The target is a response regulator from Eubacteriales, with the sequence: MNILVIDNDPAELERLTACLQEKGADVKVTAFTDPLLAVKYGYNNPVDVVYAKTDMRGLGGEDVARLLRNIHPDIRIELQDT

The starting antibody Fv, numbered sequentially along each chain, is: VH: EVQLVESGGGLVQPGRSLRLSCAASGFTISNYAMHWARQVPGKGLEWVSGINAEIGHTEYADSVKGRFAMSRDNAKNSLYLEMNSLRTEDTALYYCAKEIGSIDSEEYGGMDVWGQGTTVTVSS VL: DIQMTQSPSSLSASVGDRVTITCRASQSVYSSLSWYQQKPGKAPKLLINSASTLQSGVPPWFSGSGSGTDFTLTISSLQPEDFATYYCQQDLAFPYTFGQGTKVEIK

Here is the predicted structure of the unmutated complex.
């Protein structure tokens, strides 16, 4: 399972990443503080699930979801609030 | 040295087909998004199509969608553009280009390597 | 589709002049904007990606700025080798789109 995690706050990003990696040995977590880098990564790599903060600098979680669904129509999006 | 070389251009009649090739050297083509762009002499650049790195998803400009098909052959490290139902407005110099941003890149966007192009002329 | 509009379409300038080319997107492209230089008979050359990141080997008198919808390419002191056509391109979303180009000519 390929998981993409996006949060401008590095501490929150690290915490969520660690939590998600404990879900199983077959989980690969890739983390970004920059949502635009995350979208570009998702354009070029397998992604099954995205955990993204709803409000982020520049590009919010709903915009990430919209952009990534164009490439990954079956992607699961988990928007995170404060 | 990183290099892209296009080939397969020529003179064809409207309604016919042509296949363009782009041979890459100095990098692994499947690690990068790759693109075709075209330019009518004396005119601006037009993005034609793109293929994503590992996923291999293709997208097309509206002007060519349904007529052109982009693909790659990783074993030959080559990119292809199958052009069907050609029209006079498809006449242009065709470039292939490599986008920045491999799987592990901290950079994104921009086409940093271009070929010299291959000319396609569609004329009766 | 996201449309990119460059201004001006052409300009004449002297060596040493400060040249400013603008590019406007029909909707926000955030920082996902590249600038290219093209000389007659040659392939385009990437100057700037991510709105402001200067590519290796590009002269330091080029700079890019802007985000969202409004972007600027600045040539702080125009050199003889800088007479060319310049294009912006958005790479936020497919289909990628170029601006129509800005031709910079010697006065």
């Amino acid at each position: 399972m390929n998981i993409l995690v996006i949060d401008n706050d590095p501490a929150e990003l690290e915490r969520l990443t660690a939590c998600l990696q404990e879900k199983g040995a077959d989980v690969k977590v890739t983390a970004f503080t920059d949502p635009l880098l995350a979208v570009k990564y998702g354009y070029n790599n397998p992604v099954d699930v995205v955990y993204a903060k709803t409000d982020m600098r520049g590009l919010g979680g709903e915009d990430v979801a919209r952009l990534l669904r164009n490439i990954h129509p079956d992607i699961r999006i988990e928007l995170q609030d404060t | 040295e990183v290099q892209l070389v296009e080939s397969g251009g020529g003179l064809v009649q409207p309604g016919r087909s042509l296949r363009l090739s782009c041979a890459a050297s100095g990098f692994t083509i499947s690690n990068y998004a790759m693109h075709w762009a075209r330019q009518v002499p004396g005119k601006g650049l037009e993005w034609v199509s793109g293929i994503n790195a590992e996923i291999g998803h293709t997208e097309y400009a509206d002007s060519v969608k349904g007529r052109f098909a982009m693909s790659r052959d990783n074993a030959k490290n080559s990119l292809y553009l199958e052009m069907n139902s050609l029209r006079t407005e498809d006449t242009a110099l065709y470039y292939c280009a490599k986008e920045i941003g491999s799987i592990d890149s901290e950079e994104y966007g921009g086409m940093d390597v271009w070929g010299q192009g291959t000319t396609v002329t569609v004329s009766s | 589709d996201i449309q990119m509009t460059q201004s001006p379409s052409s300009l004449s300038a002297s060596v040493g002049d400060r040249v400013t080319i603008t590019c406007r997107a029909s909707q926000s492209v955030y920082s996902s904007l590249s600038w290219y230089q093209q000389k007659p008979g040659k392939a385009p050359k990437l100057l700037i990606n991510s709105a402001s990141t200067l590519q290796s080997g590009v002269p330091p008198w080029f700079s890019g700025s802007g985000s969202g919808t409004d972007f600027t390419l600045t040539i702080s002191s125009l050199q003889p080798e800088d007479f060319a056509t310049y294009y912006c391109q958005q790479d936020l979303a497919f289909p990628y789109t170029f601006g129509q180009g800005t031709k910079v000519e010697i006065k």

All structures and outcomes described here are computational predictions, and none has been confirmed by experiment.

Heavy E99S reduces predicted binding relative to the starting template. Heavy Glu99, in CDR-H3, lies at the edge of contact with target Lys40, whereas serine makes no stable contact. A backbone hydrogen bond between heavy Glu54 and target Asn44 also disappears. Removing a negative charge near the lysine may explain the loss, and the template keeps its glutamate.

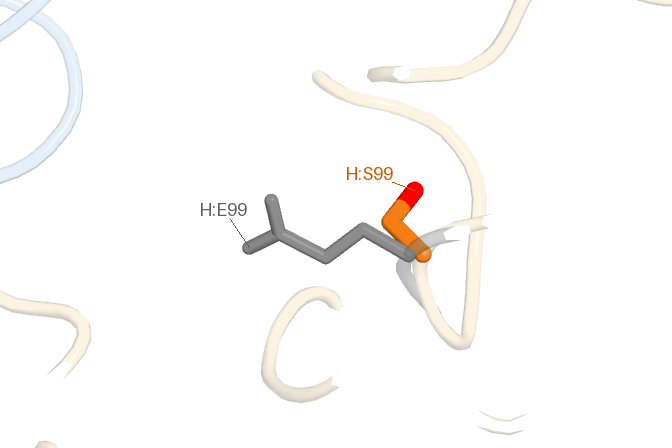
Heavy E99S, with the old binder superposed on the new pose, the old side chain gray and the new orange; target residues, otherwise blue, are too distant to be drawn. Only one of the repeated predictions is pictured each time, with dashes for its possible hydrogen bonds; the discussion ignores those that don't recur across predictions.

Heavy E106I + light D91W is expected to reduce affinity sharply. In the template, light Asp91 holds target Lys40 through a salt bridge and a backbone hydrogen bond, while heavy Glu106 only grazes target Leu37. The design cannot be placed reliably on the target. Exchanging the lysine's charge partner for a bulky ring is a plausible cause, although the two substitutions are not separated.

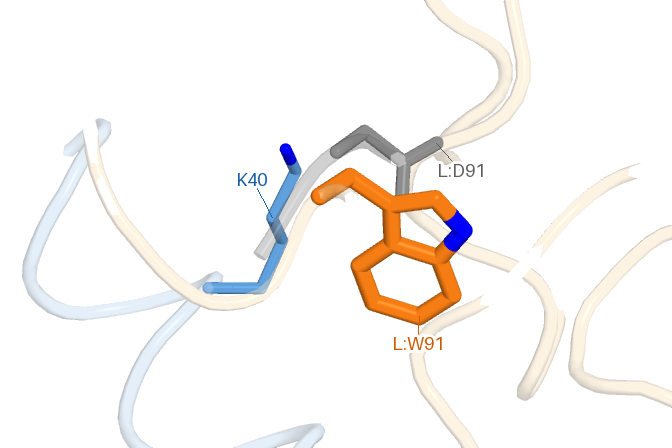
Light D91W with target Lys40.

With heavy I55V + light Y96F, predicted binding is essentially unchanged. The shorter valine gives up the packing of heavy Ile55 against target Asn44, Asn45 and His72, and light residue 96 shifts its marginal contact from target Lys40 to Tyr43. A new salt bridge between heavy Asp104 and target Lys28 may offset the losses in CDR-H2. Neither substitution is kept.

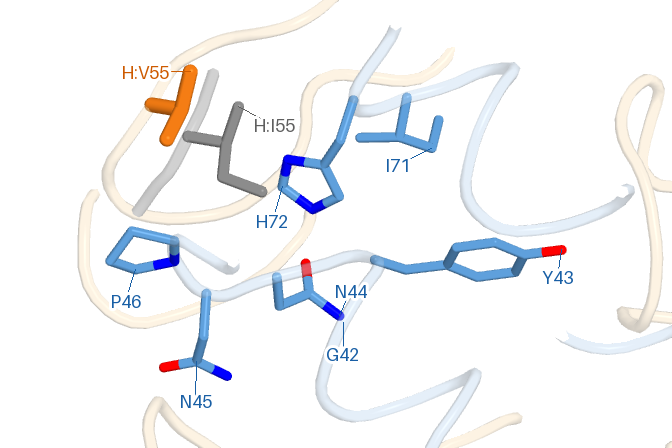
Heavy I55V with target Asn44, Asn45, His72 and their neighbors.

Heavy E54L + G101F is expected to be a much weaker binder and is discarded. Heavy Glu54 shares a backbone hydrogen bond with target Asn44 in the template, and heavy Gly101 has no persistent contact. The design yields no dependable binding geometry, so contacts cannot explain the result. Leucine may suit the polar surroundings poorly, or phenylalanine may distort CDR-H3.

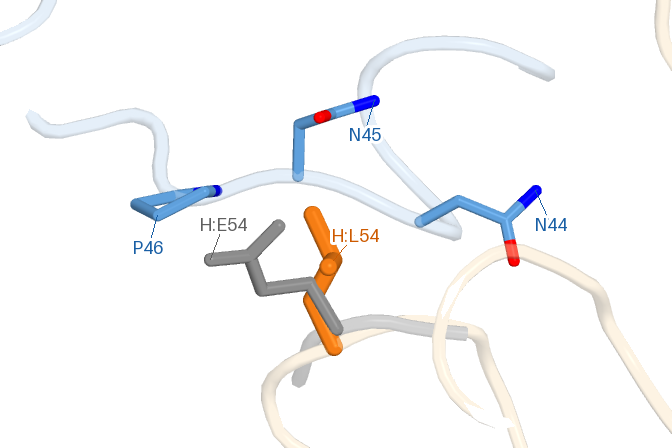
Heavy E54L, superposed on the template's pose, with target Asn44, Asn45 and Pro46.

Heavy E54N + I103M improves predicted binding. Where heavy Glu54 bonds through its backbone alone, Asn54 forms hydrogen bonds to target Asn45 and the backbone of target Asn44. Heavy Met103 loses the isoleucine's faint contacts with target Tyr41 and Asn45. Elsewhere, light Tyr30 and Phe94 gain packing against target Leu36 and Tyr43, respectively, while CDR-H2 sheds some. An amide that both donates and accepts hydrogen bonds plausibly suits the target's asparagines, but the gain belongs to the pair, and both enter the template.

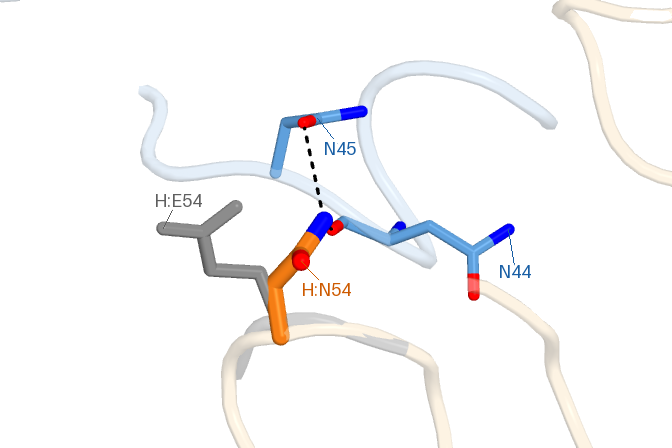
Heavy E54N with target Asn44 and Asn45.

For heavy Y108S + light S32T, predicted binding is greatly reduced. The ring of heavy Tyr108 covers target Leu36, Leu37 and Lys40, whereas serine reaches only the lysine. Light Thr32 sits more closely against target Leu36 than serine does, but light Leu92 loses its backbone hydrogen bond to target Tyr43. Uncovering the hydrophobic leucine patch probably outweighs anything the threonine adds, and the template stands.

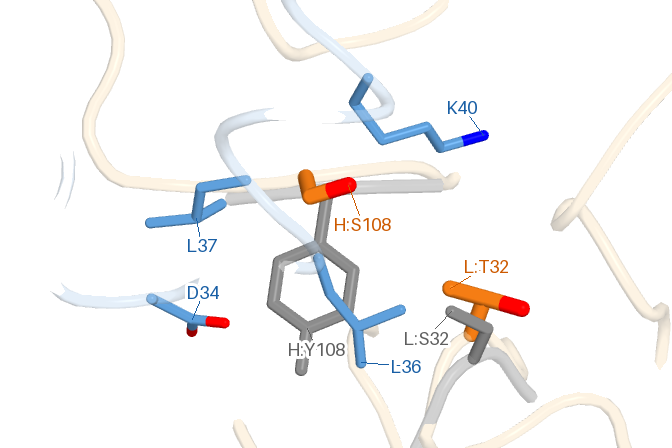
Heavy Y108S + light S32T with target Asp34, Leu36, Leu37 and Lys40.

Light Y30F leaves expected affinity about the same and is not adopted. In CDR-L1, phenylalanine preserves the tyrosine's packing against target Gly58 and Leu59, though not Leu36. The hydroxyl therefore appears to contribute little in this template.

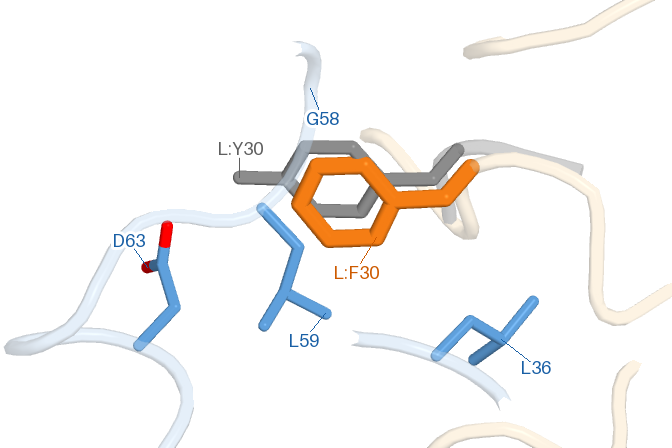
Light Y30F with target Leu36, Gly58, Leu59 and Asp63.

Heavy I55L + light S32N causes a large drop in predicted binding. Heavy Leu55 still rests against target Asn44 and Asn45 and adds Pro46. Light Asn32 remains peripheral, brushing target Lys40 as well as Leu36. These contacts do not account for the drop, and the pair is set aside.

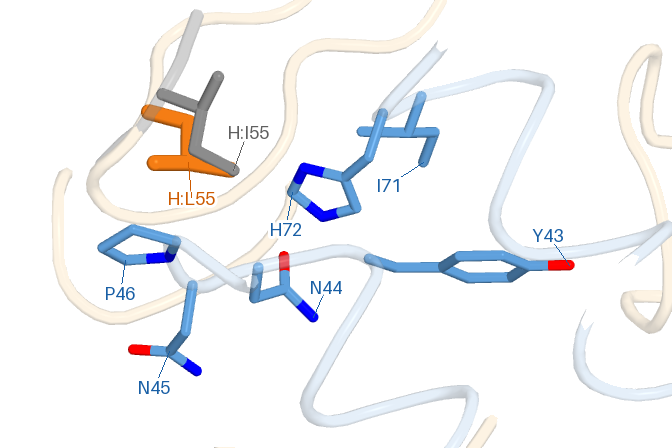
Heavy I55L with target Asn44, Asn45, Pro46 and nearby residues.

Light F94Y + Y96N is expected to bind about as well as the template. In CDR-L3, the ring at position 94 moves from target Tyr43 to Ile71, and Asn96 lacks the tyrosine's hydrogen bond to target Lys40. The template's salt bridge from heavy Glu99 to that lysine is lost too. The new packing may compensate, but neither substitution is carried forward.

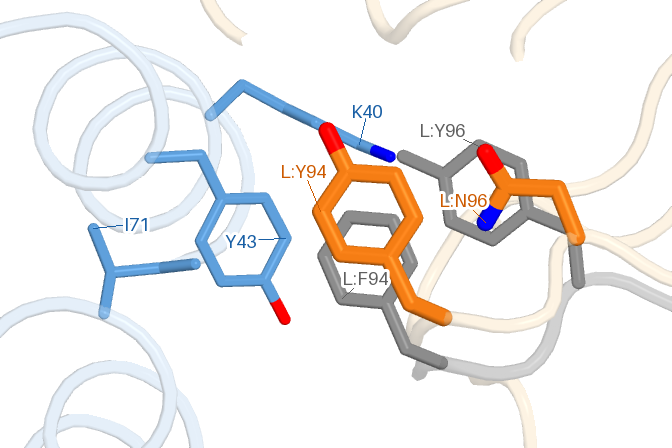
Light F94Y + Y96N with target Lys40, Tyr43 and Ile71.

Heavy N52S is expected to enhance affinity. Serine retains both the hydrogen bond to the backbone of target Tyr43 and the packing against target Asn44, so the differences lie elsewhere. Heavy Ile55 gains a backbone-to-backbone hydrogen bond with target Asn44 and packs against target Pro46, while heavy Asn54 loses its bond to target Asn44. Light Tyr30 also gains a hydrogen bond to target Asp63. The smaller side chain may let CDR-H2 settle more closely, and this design becomes the template.

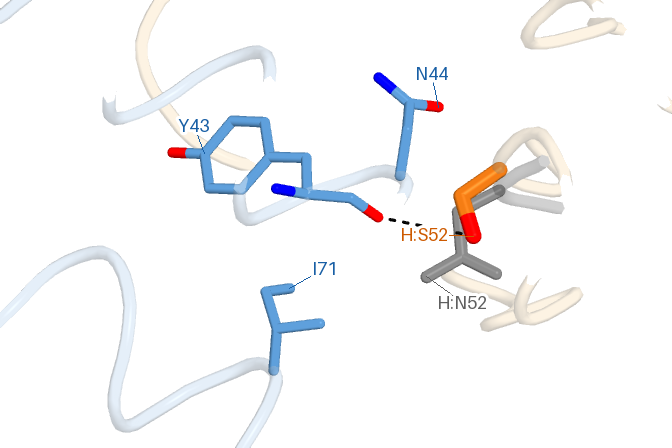
Heavy N52S with target Tyr43, Asn44 and Ile71.

Heavy E106P + light A93I is expected to be a stronger binder. Heavy Glu106 only skims target Leu37, but proline lies against target Phe32 and Tyr41. Its nonpolar ring plausibly suits these aromatics and may stiffen CDR-H3, where heavy Met103 gains a backbone hydrogen bond to target Asn45. Light Ile93, like the alanine, has only marginal contact with target Leu67. Light Tyr30 leaves target Gly58 to pack against Asp63 and hydrogen-bond to Arg66. Both substitutions join the template.

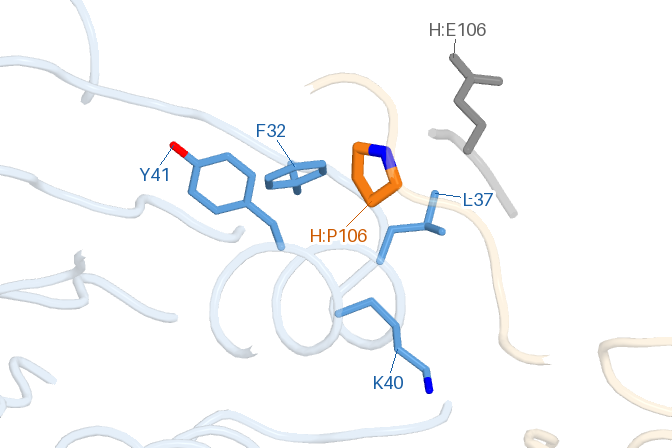
Heavy E106P, with the old binder superposed on the new pose, beside target Phe32, Leu37, Lys40 and Tyr41.

With heavy M103Y + light I93A, predicted binding is effectively unchanged. Heavy Tyr103 keeps the hydrogen bond to target Asn45, which uses the binder's backbone, and light Ala93 stays at the fringe of the interface. Hydrogen bonds from heavy Ile55 to target Asn44 and from light Tyr30 to target Arg66 disappear without evident cost. Tolerance of alanine suggests that heavy Pro106 supplies the preceding gain, although the accompanying substitution prevents a clean test. The template is retained.

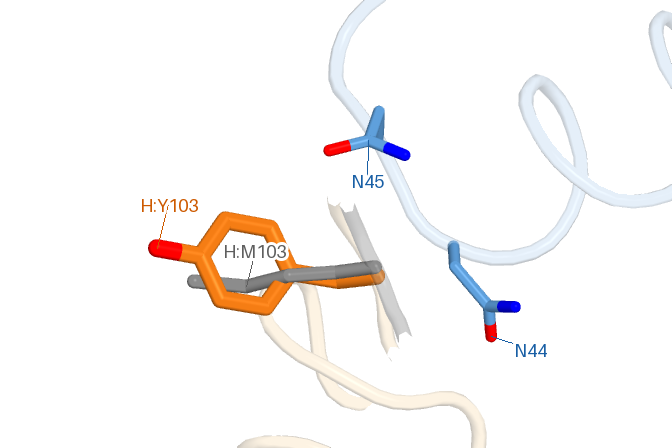
Heavy M103Y with target Asn44 and Asn45.

Heavy I55Y + G109Q strongly reduces expected affinity. Heavy Ile55 fits against target Asn44, Asn45 and Pro46, whereas tyrosine lies against target Ile71 and His72, and heavy residues 52, 54 and 55 all lose hydrogen bonds. Heavy Gln109 packs against target Lys40, which glycine scarcely reaches, and the lysine trades its salt bridge with heavy Glu99 for a hydrogen bond with light Ser32. Added bulk at either site may disturb these polar networks, and the design is dropped.

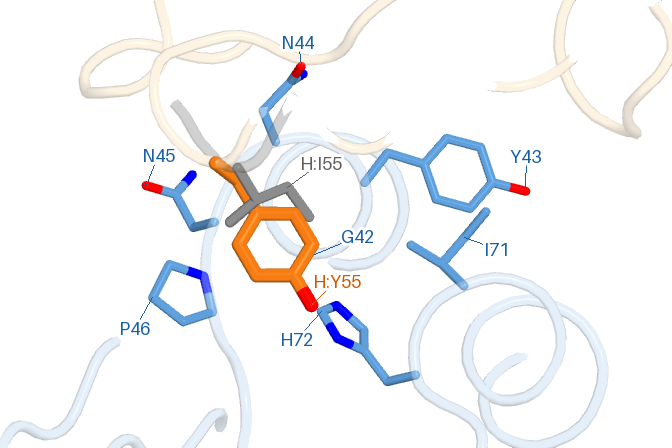
Heavy I55Y with target Asn44, Asn45, Pro46, Ile71 and His72.

For heavy P106R + light L92H, predicted binding falls far below that of the template. Heavy Arg106 keeps contact with target Phe32 but not Tyr41. Light Leu92 packs against target Leu36 and Leu67 and bonds through its backbone to target Tyr43, whereas histidine only grazes them. Target Lys40 also switches its salt bridge from heavy Glu99 to light Asp91. Both substitutions put polar groups on largely nonpolar surfaces, so either could be responsible, and neither is kept.

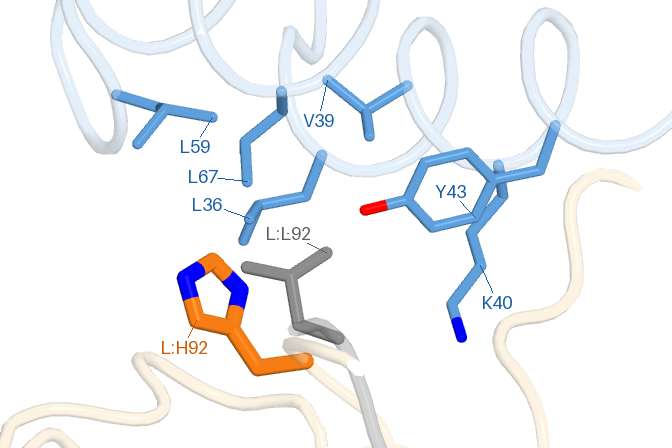
Light L92H with target Leu36, Tyr43, Leu67 and surrounding residues.

Heavy M103Y + E107S has no clear effect on predicted binding. Heavy Tyr103 maintains the backbone hydrogen bond to target Asn45 and adds packing there, while heavy Ser107, like glutamate, hardly engages target Leu37 and Lys40. Hydrogen bonds from heavy Ile55 to target Asn44 and from light Tyr30 to target Arg66 are again lost. Both substituted positions appear tolerant, and the template stays as it is.

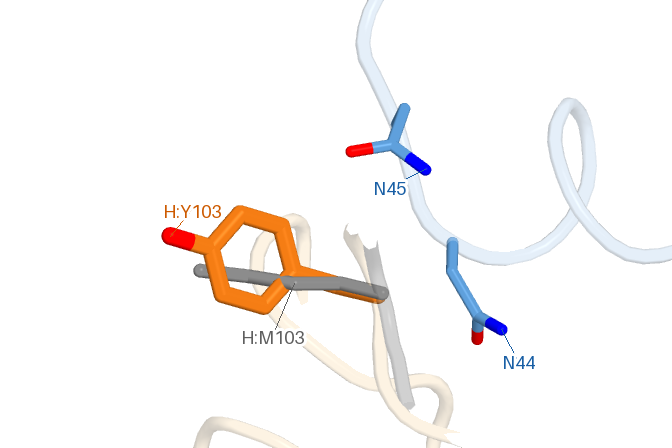
Heavy M103Y beside target Asn44 and Asn45.

The best design carries heavy N52S + E54N + I103M + E106P and light A93I. It has a confidently modelled interface and is expected to be a much stronger binder than the starting antibody. Its sequence is: VH: EVQLVESGGGLVQPGRSLRLSCAASGFTISNYAMHWARQVPGKGLEWVSGISANIGHTEYADSVKGRFAMSRDNAKNSLYLEMNSLRTEDTALYYCAKEIGSMDSPEYGGMDVWGQGTTVTVSS VL: DIQMTQSPSSLSASVGDRVTITCRASQSVYSSLSWYQQKPGKAPKLLINSASTLQSGVPPWFSGSGSGTDFTLTISSLQPEDFATYYCQQDLIFPYTFGQGTKVEIK

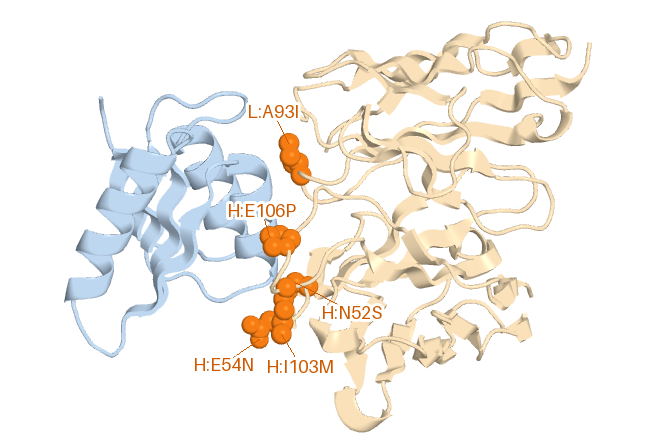
The final complex, with the target pale blue, the binder pale orange and the side chains that differ from the start as orange spheres.

Against this target, the predictions favor a compact, hydrogen-bonding CDR-H2 along target Tyr43 to Pro46. Heavy Ser52 and Asn54 supply small polar side chains, heavy Ala53 and Ile55 add backbone bonds and packing, and heavy His57 rests against target Ile71. Target Lys40 is best matched by acidic and polar partners, namely heavy Glu99 and light Asp91, with a seemingly dispensable bond from light Tyr96.

The target's nonpolar surfaces favor rings and aliphatic side chains: heavy Pro106 on Phe32 and Tyr41, heavy Tyr108 on Leu36 and Leu37, light Leu92 on Leu36 and Leu67, and aromatics at light 30 and 94, near Leu59 and Ile71, respectively. Heavy 103 and 107 and light 93 appear permissive. Although the evidence comes mostly from paired substitutions, the predictions argue against removing heavy Glu99 or light Asp91, shrinking heavy Tyr108, placing polar groups on the nonpolar patches, or adding bulk at heavy Ile55, Gly101 and Gly109.